# Fitting an antibody to a Bacillaceae Fe-S oxidoreductase

How does a binder grip a surface where acidic, basic and hydrophobic side chains sit close together? Covering a charge displaces water, a cost that new interactions must repay. This site on a Bacillaceae Fe-S oxidoreductase, whose sequence may represent a single domain, poses that problem for an antibody Fv. All structures and outcomes here are model predictions, untested by experiment.

Target: MIIEMDEESKKWIVSKGDQVTIKNLDVKACCAPGVQELIALPGKPKTLNHYSQITSDQVSFYIHKNVRKKGKVILTLSGIPFLKSLSVKLQ

Starting Fv: VH: EVQLVESGGGLVQPGGSLRLSCATSGYTFESTRIHWMRQAPGKGLEWVAGIKPKDGEPSHNQRFMDRFTISVDKSTSTAYMQMNSLRAEDTAVYYCARWTLIITYDSSTVDYVWGQGTLVTVSS VL: DIQMTQSPSSLSASVGDRVTITCRASQDIINDLNWYQQKPGKAPKLLIYYANNLQSGVPSRFSGSGSGTDYTLTISSLQPEDFATYYCQQSYNYPWTFGQGTKVEIK

Folding the sequences together gives this model.
């Protein structure tokens, strides 16, 4: 598992408490076979035992165990100045 | 591998214009900012502008924003900087660069790629 | 804009010397500081990111320290290939700004 992020995403994550949860998007009819749609949320997950943890510098990532480990996860910051969120792409 | 290649530099008279290009390859163009830096001969480094291709939203150093504008073309994965009303003090090597933090289970590292630079010379 | 004041502007040192370069920001930049090495005719090379993290492939004789407004690059035992110009740079706020540079020369 490789996580890539830009400088703005890292700064935003730090401002929100240094923790990110990455998991599959809970939508019924999401994707083509073999494609994962991911969501990234600030904070710890409620069920830690379902997640693998990676800690780097100042940030802890909680990655759901059902996320494909061969992929590269790309995080970018999206939205307007007071309504920012992390955008996630799996490659 | 990640590559950034600048082009479009050259000799121009004061008051003239140039358009610099930063052709990129080896990564997802939309996902990270591309930054333009410059360095006058024998001088230090100066940040000029940056743009996130996904949103098309530039950030400019106020010293240049009335004369220099940046843009992207997603279909060719290329960033541009249009430089107008050039002055002798704009003579510099211009670099494009991309900064990305890469995190794995056993390490974190920065993938910080600069192009080779393109020389702009403004002289009469 | 955040002003970056780097000192000294130049220094002369011998191989094996301990070299210390300082960088002061005009406001707290919360460790969002990079150190670069540049040799003539080359693009800058990242040495240290986020104040104290050593970039991959950079020798362990380079280290960064500091917090708040005051940051330091240290070369514990200067080598012949370390004669270059060094820059600090903040990436906390736009515009990104660089120190004026420190030229390290052979004595």
């Amino acid at each position: 598992m490789i996580i890539e992020m830009d400088e703005e995403s890292k700064k935003w994550i730090v401002s929100k408490g240094d923790q990110v949860t990455i998991k599959n998007l809970d939508v019924k009819a999401c994707c083509a076979p073999g494609v994962q749609e991911l969501i990234a949320l600030p904070g710890k997950p409620k069920t830690l035992n379902h997640y693998s943890q990676i800690t780097s510098d100042q940030v802890s990532f909680y990655i759901h165990k059902n996320v494909r480990k061969k992929g590269k996860v790309i995080l970018t910051l999206s939205g307007i100045p007071f309504l920012k969120s992390l955008s996630v792409k799996l490659q | 591998e990640v590559q950034l290649v600048e082009s479009g530099g050259g000799l121009v008279q004061p008051g003239g214009s140039l358009r610099l290009s930063c052709a990129t390859s080896g990564y997802t163009f939309e996902s990270t900012r591309i930054h333009w830096m410059r360095q006058a001969p024998g001088k230090g480094l100066e940040w000029v502008a940056g743009i996130k291709p996904k949103d098309g939203e530039p950030s400019h150093n106020q010293r240049f924003m009335d004369r220099f504008t940046i843009s992207v073309d997603k279909s060719t994965s290329t960033a541009y900087m249009q430089m107008n009303s050039l002055r002798a003090e704009d003579t510099a090597v211009y670099y494009c660069a991309r900064w990305t933090l890469i995190i794995t289970y056993d390490s974190s590292t920065v993938d910080y790629v600069w192009g080779q630079g393109t020389l702009v010379t403004v002289s009469s | 804009d955040i002003q970056m004041t780097q000192s000294p502007s130049s220094l002369s040192a011998s191989v094996g010397d301990r070299v210390t370069i300082t960088c002061r920001a005009s406001q707290d930049i919360i460790n969002d500081l990079n150190w670069y090495q540049q040799k003539p005719g080359k693009a800058p090379k990242l040495l240290i990111y986020y104040a104290n993290n050593l970039q991959s492939g950079v020798p362990s004789r380079f280290s960064g320290s500091g917090s708040g407004t005051d940051y330091t690059l240290t070369i514990s035992s200067l080598q012949p290939e370390d004669f270059a110009t060094y820059y600090c740079q903040q990436s906390y706020n736009y515009p990104w700004t660089f120190g004026q540079g420190t030229k390290v020369e052979i004595k």

Binder residues carry HC (heavy chain) or LC (light chain), numbered sequentially along each chain; unprefixed residues are the target's. Each trial is compared with the template, the best design so far.

## HC K52Y

What happens when tyrosine replaces this CDR-H2 lysine? The design ranks lower. Lysine forms salt bridges with D6 and E8 and hydrogen-bonds to the L77 backbone, while the variant has no reliable placement. A rigid ring may fit poorly here.

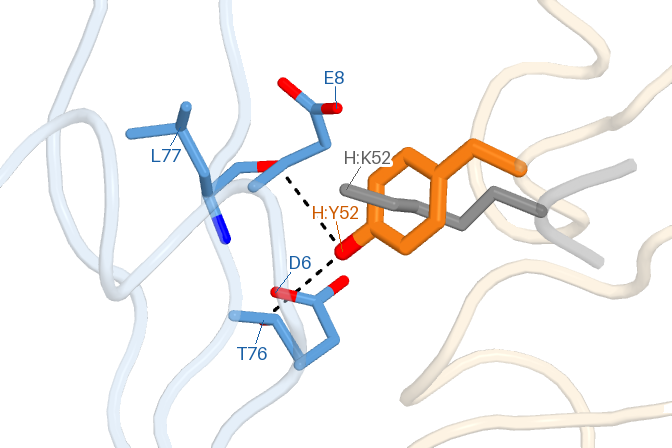
HC K52Y near D6, E8 and L77, with the old side chain gray, the new one orange and target residues blue. In every panel, a dashed line is a polar contact in that particular model; the description keeps to bonds found in a majority of the models.

## HC Y105F

Does removing this CDR-H3 hydroxyl matter? The change is predicted to be harmless. Both rings rest against I54, suggesting that the hydroxyl adds little.

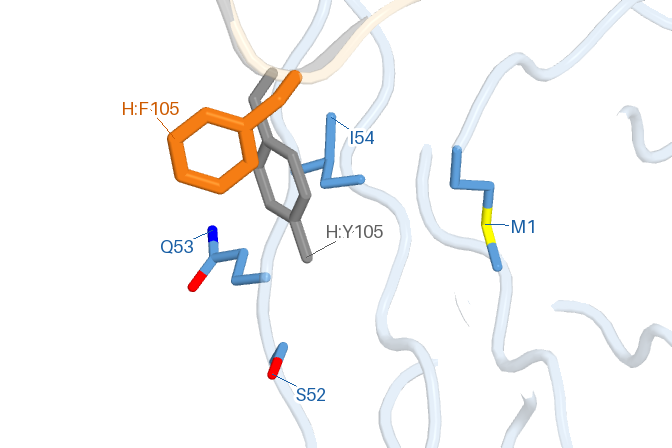
HC Y105F near M1 and I54.

## HC L101V

How does a shorter side chain fare here in CDR-H3? It comes out behind in the prediction. Leucine lies against M5 and K10 and pairs its backbone with that of M5. Valine yields no dependable complex, perhaps because it lacks the reach to support that pairing.

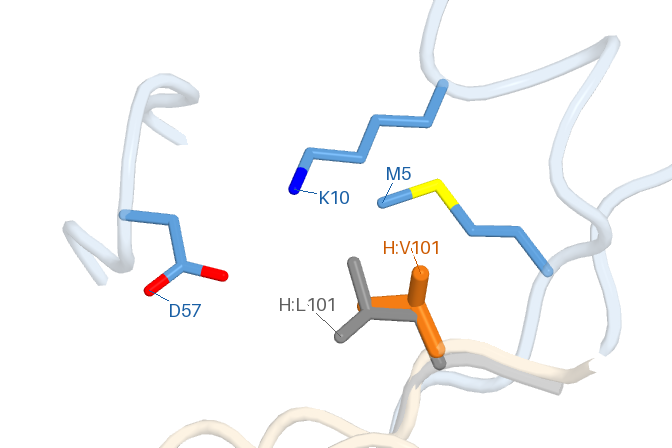
HC L101V near M5 and K10.

## HC T100F

What about phenylalanine at the preceding position? The change is predicted to be harmful. Threonine nestles against E4, and the variant cannot be docked with confidence. The ring may be too bulky.

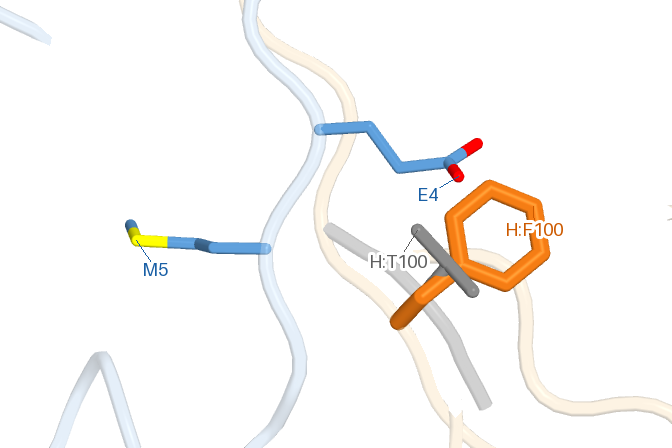
HC T100F near E4 and M5.

## LC W96R

What does arginine do in place of this CDR-L3 tryptophan? The design ranks higher and becomes the template. Packing against E7 gives way to a salt bridge. That pairing plausibly outweighs the nearby positive charge of K11 and the loss of bonds from HC H35 to E7 and HC K52 to E8.

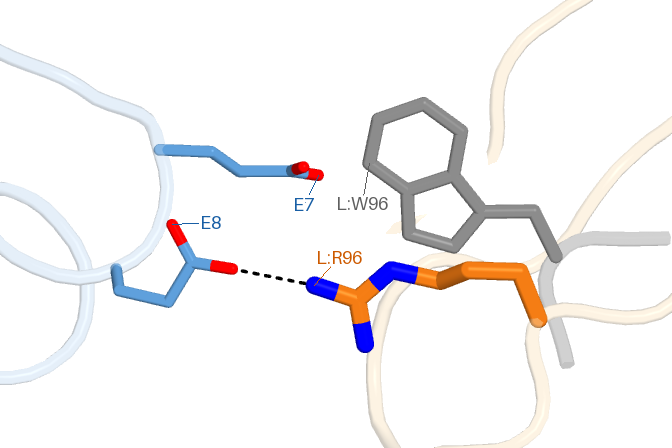
LC W96R near E7 and E8.

## LC Y92F

Does this CDR-L3 hydroxyl count? The ranking hardly moves. A backbone hydrogen bond to K11 fades to a glancing contact, so that bond seems dispensable.

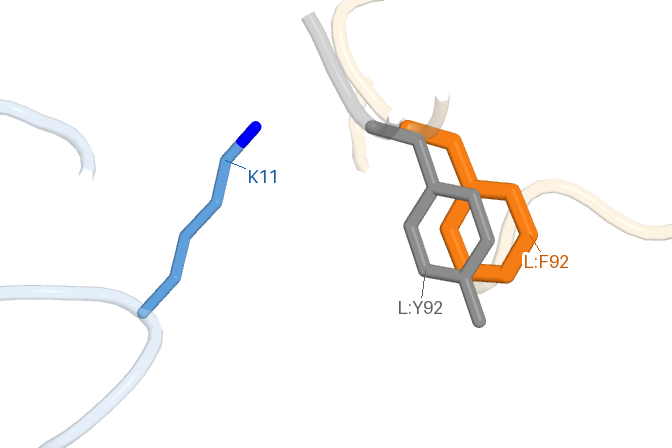
LC Y92F near K11.

## LC Q55N

What follows from shortening this CDR-L2 amide? The design is predicted to bind far more tightly and is the new template. Neither residue steadily touches the target. LC Y49 gains packing and a hydrogen bond with D57, while HC T100 loses its bond to the M5 backbone. The effect may be indirect, but the contacts do not explain its size.

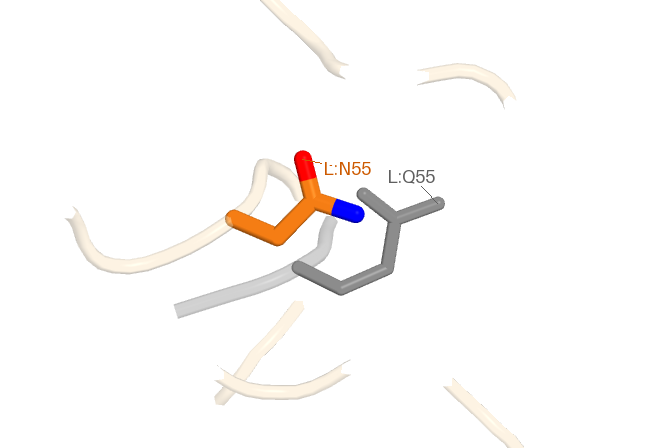
LC Q55N, with no target residue close enough to draw.

## HC E30T, HC Y105F, LC N55Q and LC R96W

How do two heavy-chain changes combine with two light-chain reversions? The design falls far behind in the prediction. No credible complex emerges. HC E30 has no steady contact to lose and HC Y105F is tolerated earlier, so undoing both previous gains, including the E7 salt bridge, is the likeliest cause, though nothing is isolated.

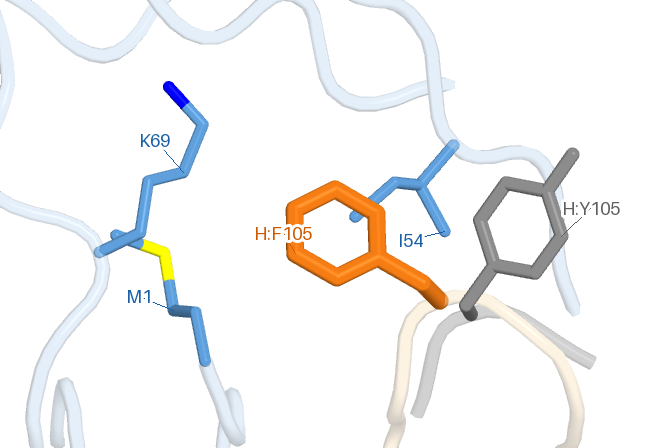
HC Y105F near M1, I54 and K69.

## HC K52L, HC T100V, LC N53R and LC S91T

What comes of changing CDR-H2, H3, L2 and L3 together? The combination comes out ahead in the prediction and carries forward. HC L52 trades lysine's bonds to D6 and L77 for packing against T76 and S78, so this position can do without a charge. HC V100 keeps the E4 contact.

LC R53 forms a salt bridge with D57 and a hydrogen bond with Q58, where asparagine had no steady partner. LC T91 retains serine's bonds to E7 and K11 and adds packing against E7. Elsewhere, HC E30 pairs with K89, while salt bridges from HC R33 to E8 and LC D32 to K11 disappear. No single change can claim the gain.

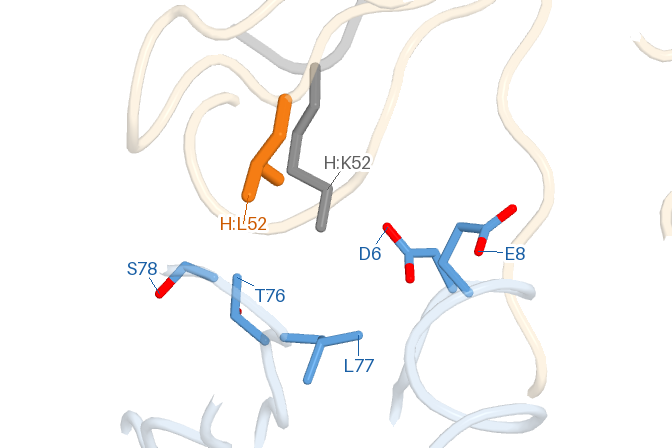
HC K52L near D6, T76 and S78.

## HC E30T, HC V100A, HC Y105F and LC T91S

How do four smaller side chains fare? This variant is predicted to bind more weakly. HC T30 loses the K89 salt bridge, HC F105 only grazes M1, and LC S91 gives up packing against E7, although HC A100 still meets E4. HC R33 also lets go of D6. These losses may add up, but their shares are unknown.

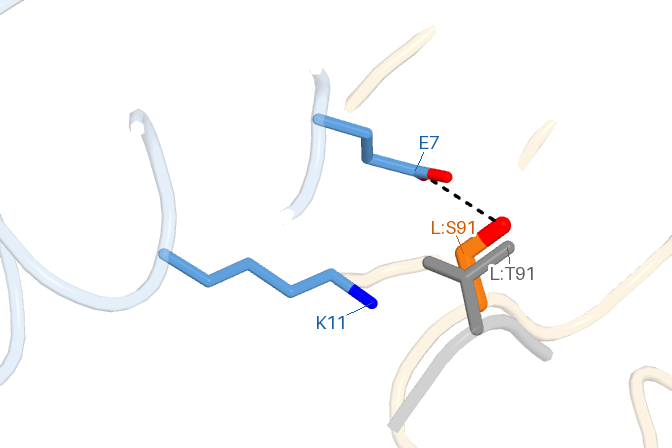
LC T91S near E7 and K11.

## LC Y92T

What if threonine replaces this CDR-L3 ring? The design ranks about level. Both residues merely brush K11, so the ring apparently contributes little.

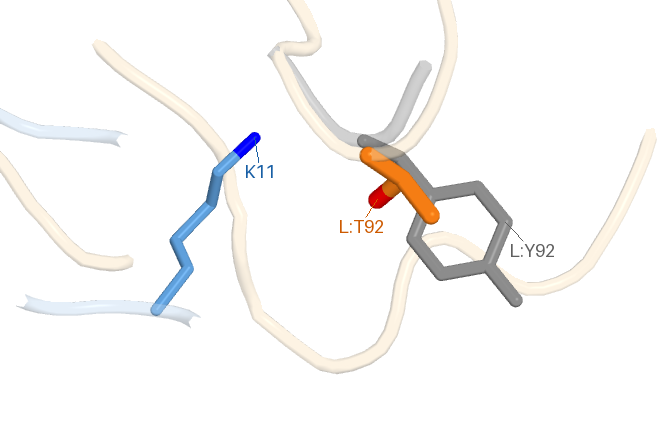
LC Y92T near K11.

## LC R96Y

How does tyrosine compare with this CDR-L3 arginine? The prediction is essentially unchanged, and arginine stays. Salt bridges with E7 and E8 give way to a hydrogen bond with E8. Relief from repulsion by K11 may compensate, suggesting that a neutral donor can serve in this template.

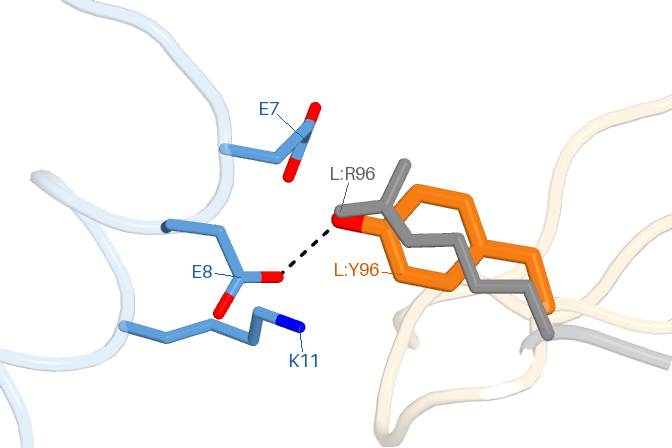
LC R96Y near E7, E8 and K11.

## HC R33K

Are arginine and lysine interchangeable here in CDR-H1? Lysine ranks lower. Arginine lies against D6 and E8, forms a salt bridge with D6 and hydrogen-bonds to the L77 backbone. Lysine offers only a salt bridge with E8. Arginine's broad guanidinium group probably matters beyond its charge.

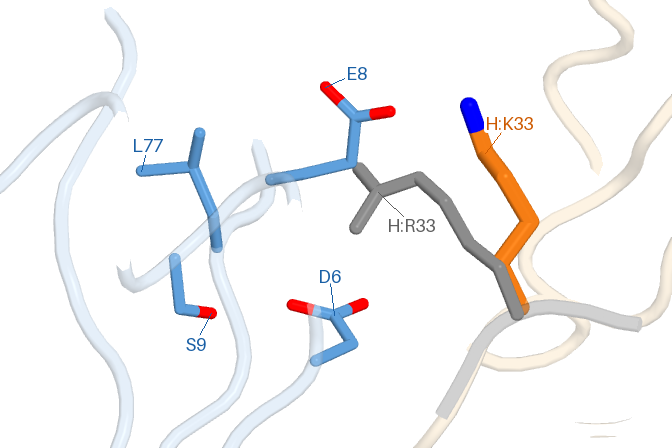
HC R33K near D6, E8 and L77.

## HC I102F

What does a ring do at this CDR-H3 position? It is predicted to be harmless but is not retained. Phenylalanine keeps the E4 contact and reaches I2, while HC I103 loses its packing against S56, possibly cancelling the benefit.

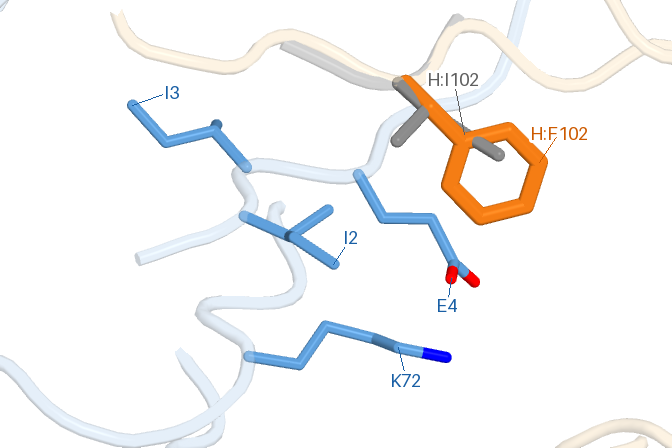
HC I102F near I2 and E4.

## HC Y105G

What if this CDR-H3 side chain goes altogether? The design holds about the same rank. Packing against M1 and I54 dwindles to faint contact, suggesting that this patch contributes little.

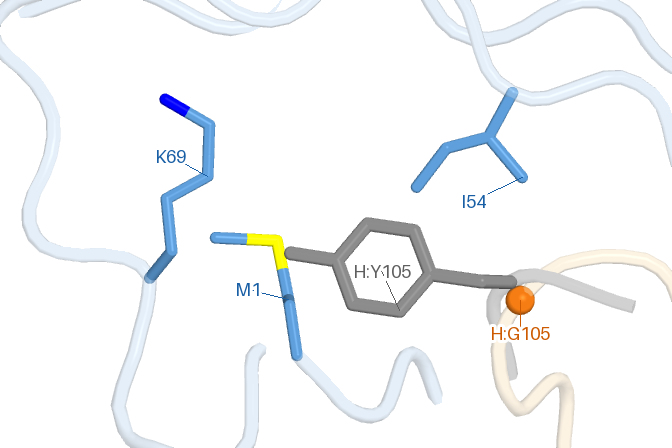
HC Y105G near M1 and I54.

## HC V100Y, HC Y105I, LC Y92D and LC R96N

How do these changes to both CDR3 loops combine? They are predicted to be very harmful. The complex can no longer be modelled with confidence. HC Y100 may crowd E4, echoing phenylalanine, and LC N96 cannot form arginine's salt bridges. HC 105 and LC 92 tolerate other substitutions, but no culprit is isolated.

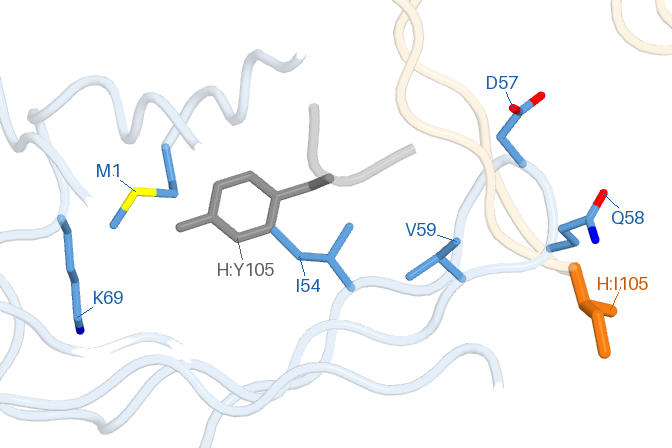
HC Y105I, laid onto the template's pose, near M1 and I54.

## HC W99N

How does a small amide compare with this CDR-H3 tryptophan? It comes out behind in the prediction. Tryptophan covers D6 and E7, whereas asparagine scarcely reaches D6, and HC T32 and HC R33 lose packing there too. New hydrogen bonds elsewhere apparently cannot replace the broad ring.

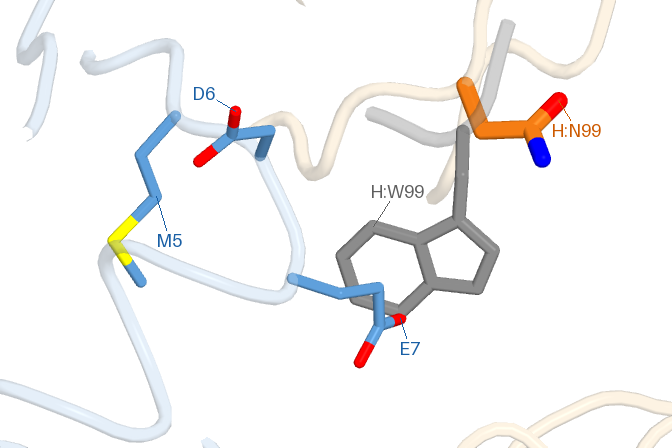
HC W99N near D6 and E7.

## LC Y50I

What does isoleucine do in place of this CDR-L2 tyrosine? The design ranks lower. Light contact with V14 and Q58 becomes packing against K10, which does not explain the drop. HC R33 loses contacts with D6 and L77, hinting at a wider shift.

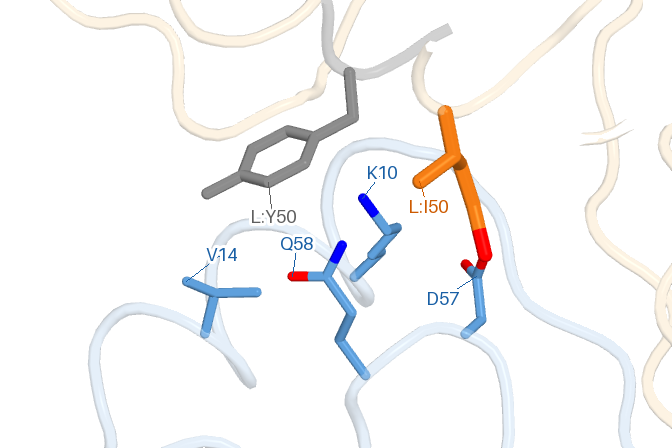
LC Y50I near K10, V14 and Q58.

## The resulting design

The best design carries HC K52L and HC T100V with LC N53R, LC Q55N, LC S91T and LC W96R. It ranks far higher than the start, with a confidently predicted interface.

Final Fv: VH: EVQLVESGGGLVQPGGSLRLSCATSGYTFESTRIHWMRQAPGKGLEWVAGILPKDGEPSHNQRFMDRFTISVDKSTSTAYMQMNSLRAEDTAVYYCARWVLIITYDSSTVDYVWGQGTLVTVSS VL: DIQMTQSPSSLSASVGDRVTITCRASQDIINDLNWYQQKPGKAPKLLIYYANRLNSGVPSRFSGSGSGTDYTLTISSLQPEDFATYYCQQTYNYPRTFGQGTKVEIK

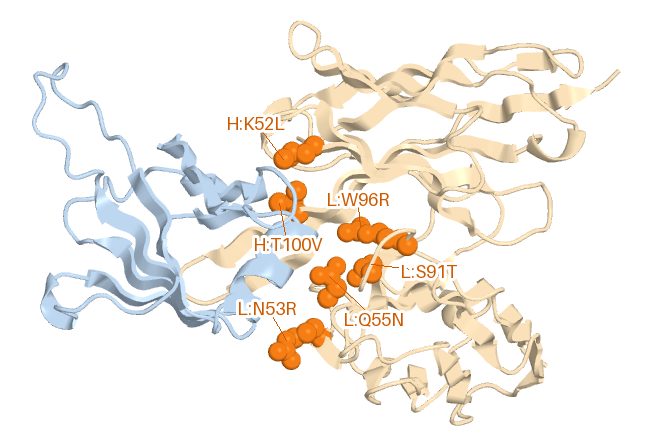
The final complex, with the target pale blue, the binder pale orange and side chains that differ from the start as orange spheres.

## What this target wants from a binder

The predictions favor a CDR-H3 that pairs with the target's first strand, HC L101 with M5 and HC I103 with I3, backbone to backbone. They favor leucine's reach at HC 101, a compact residue at HC 100 and tryptophan at HC 99 over D6 and E7.

The acidic run needs partners: HC R98 for E4, HC R33 for D6, and arginine or tyrosine at LC 96 beside E7 and E8. LC R53 at D57, LC T91 at E7 and HC L52 on T76 and S78 are supported only as a group with HC V100. Asparagine at LC 55 and tyrosine at LC 50 are preferred despite little direct contact.

HC 102, HC 105 and LC 92 tolerate the single changes tried. The predictions argue against rings at HC 52 and HC 100, the smaller replacements tried at HC 99 and HC 101, and lysine at HC 33.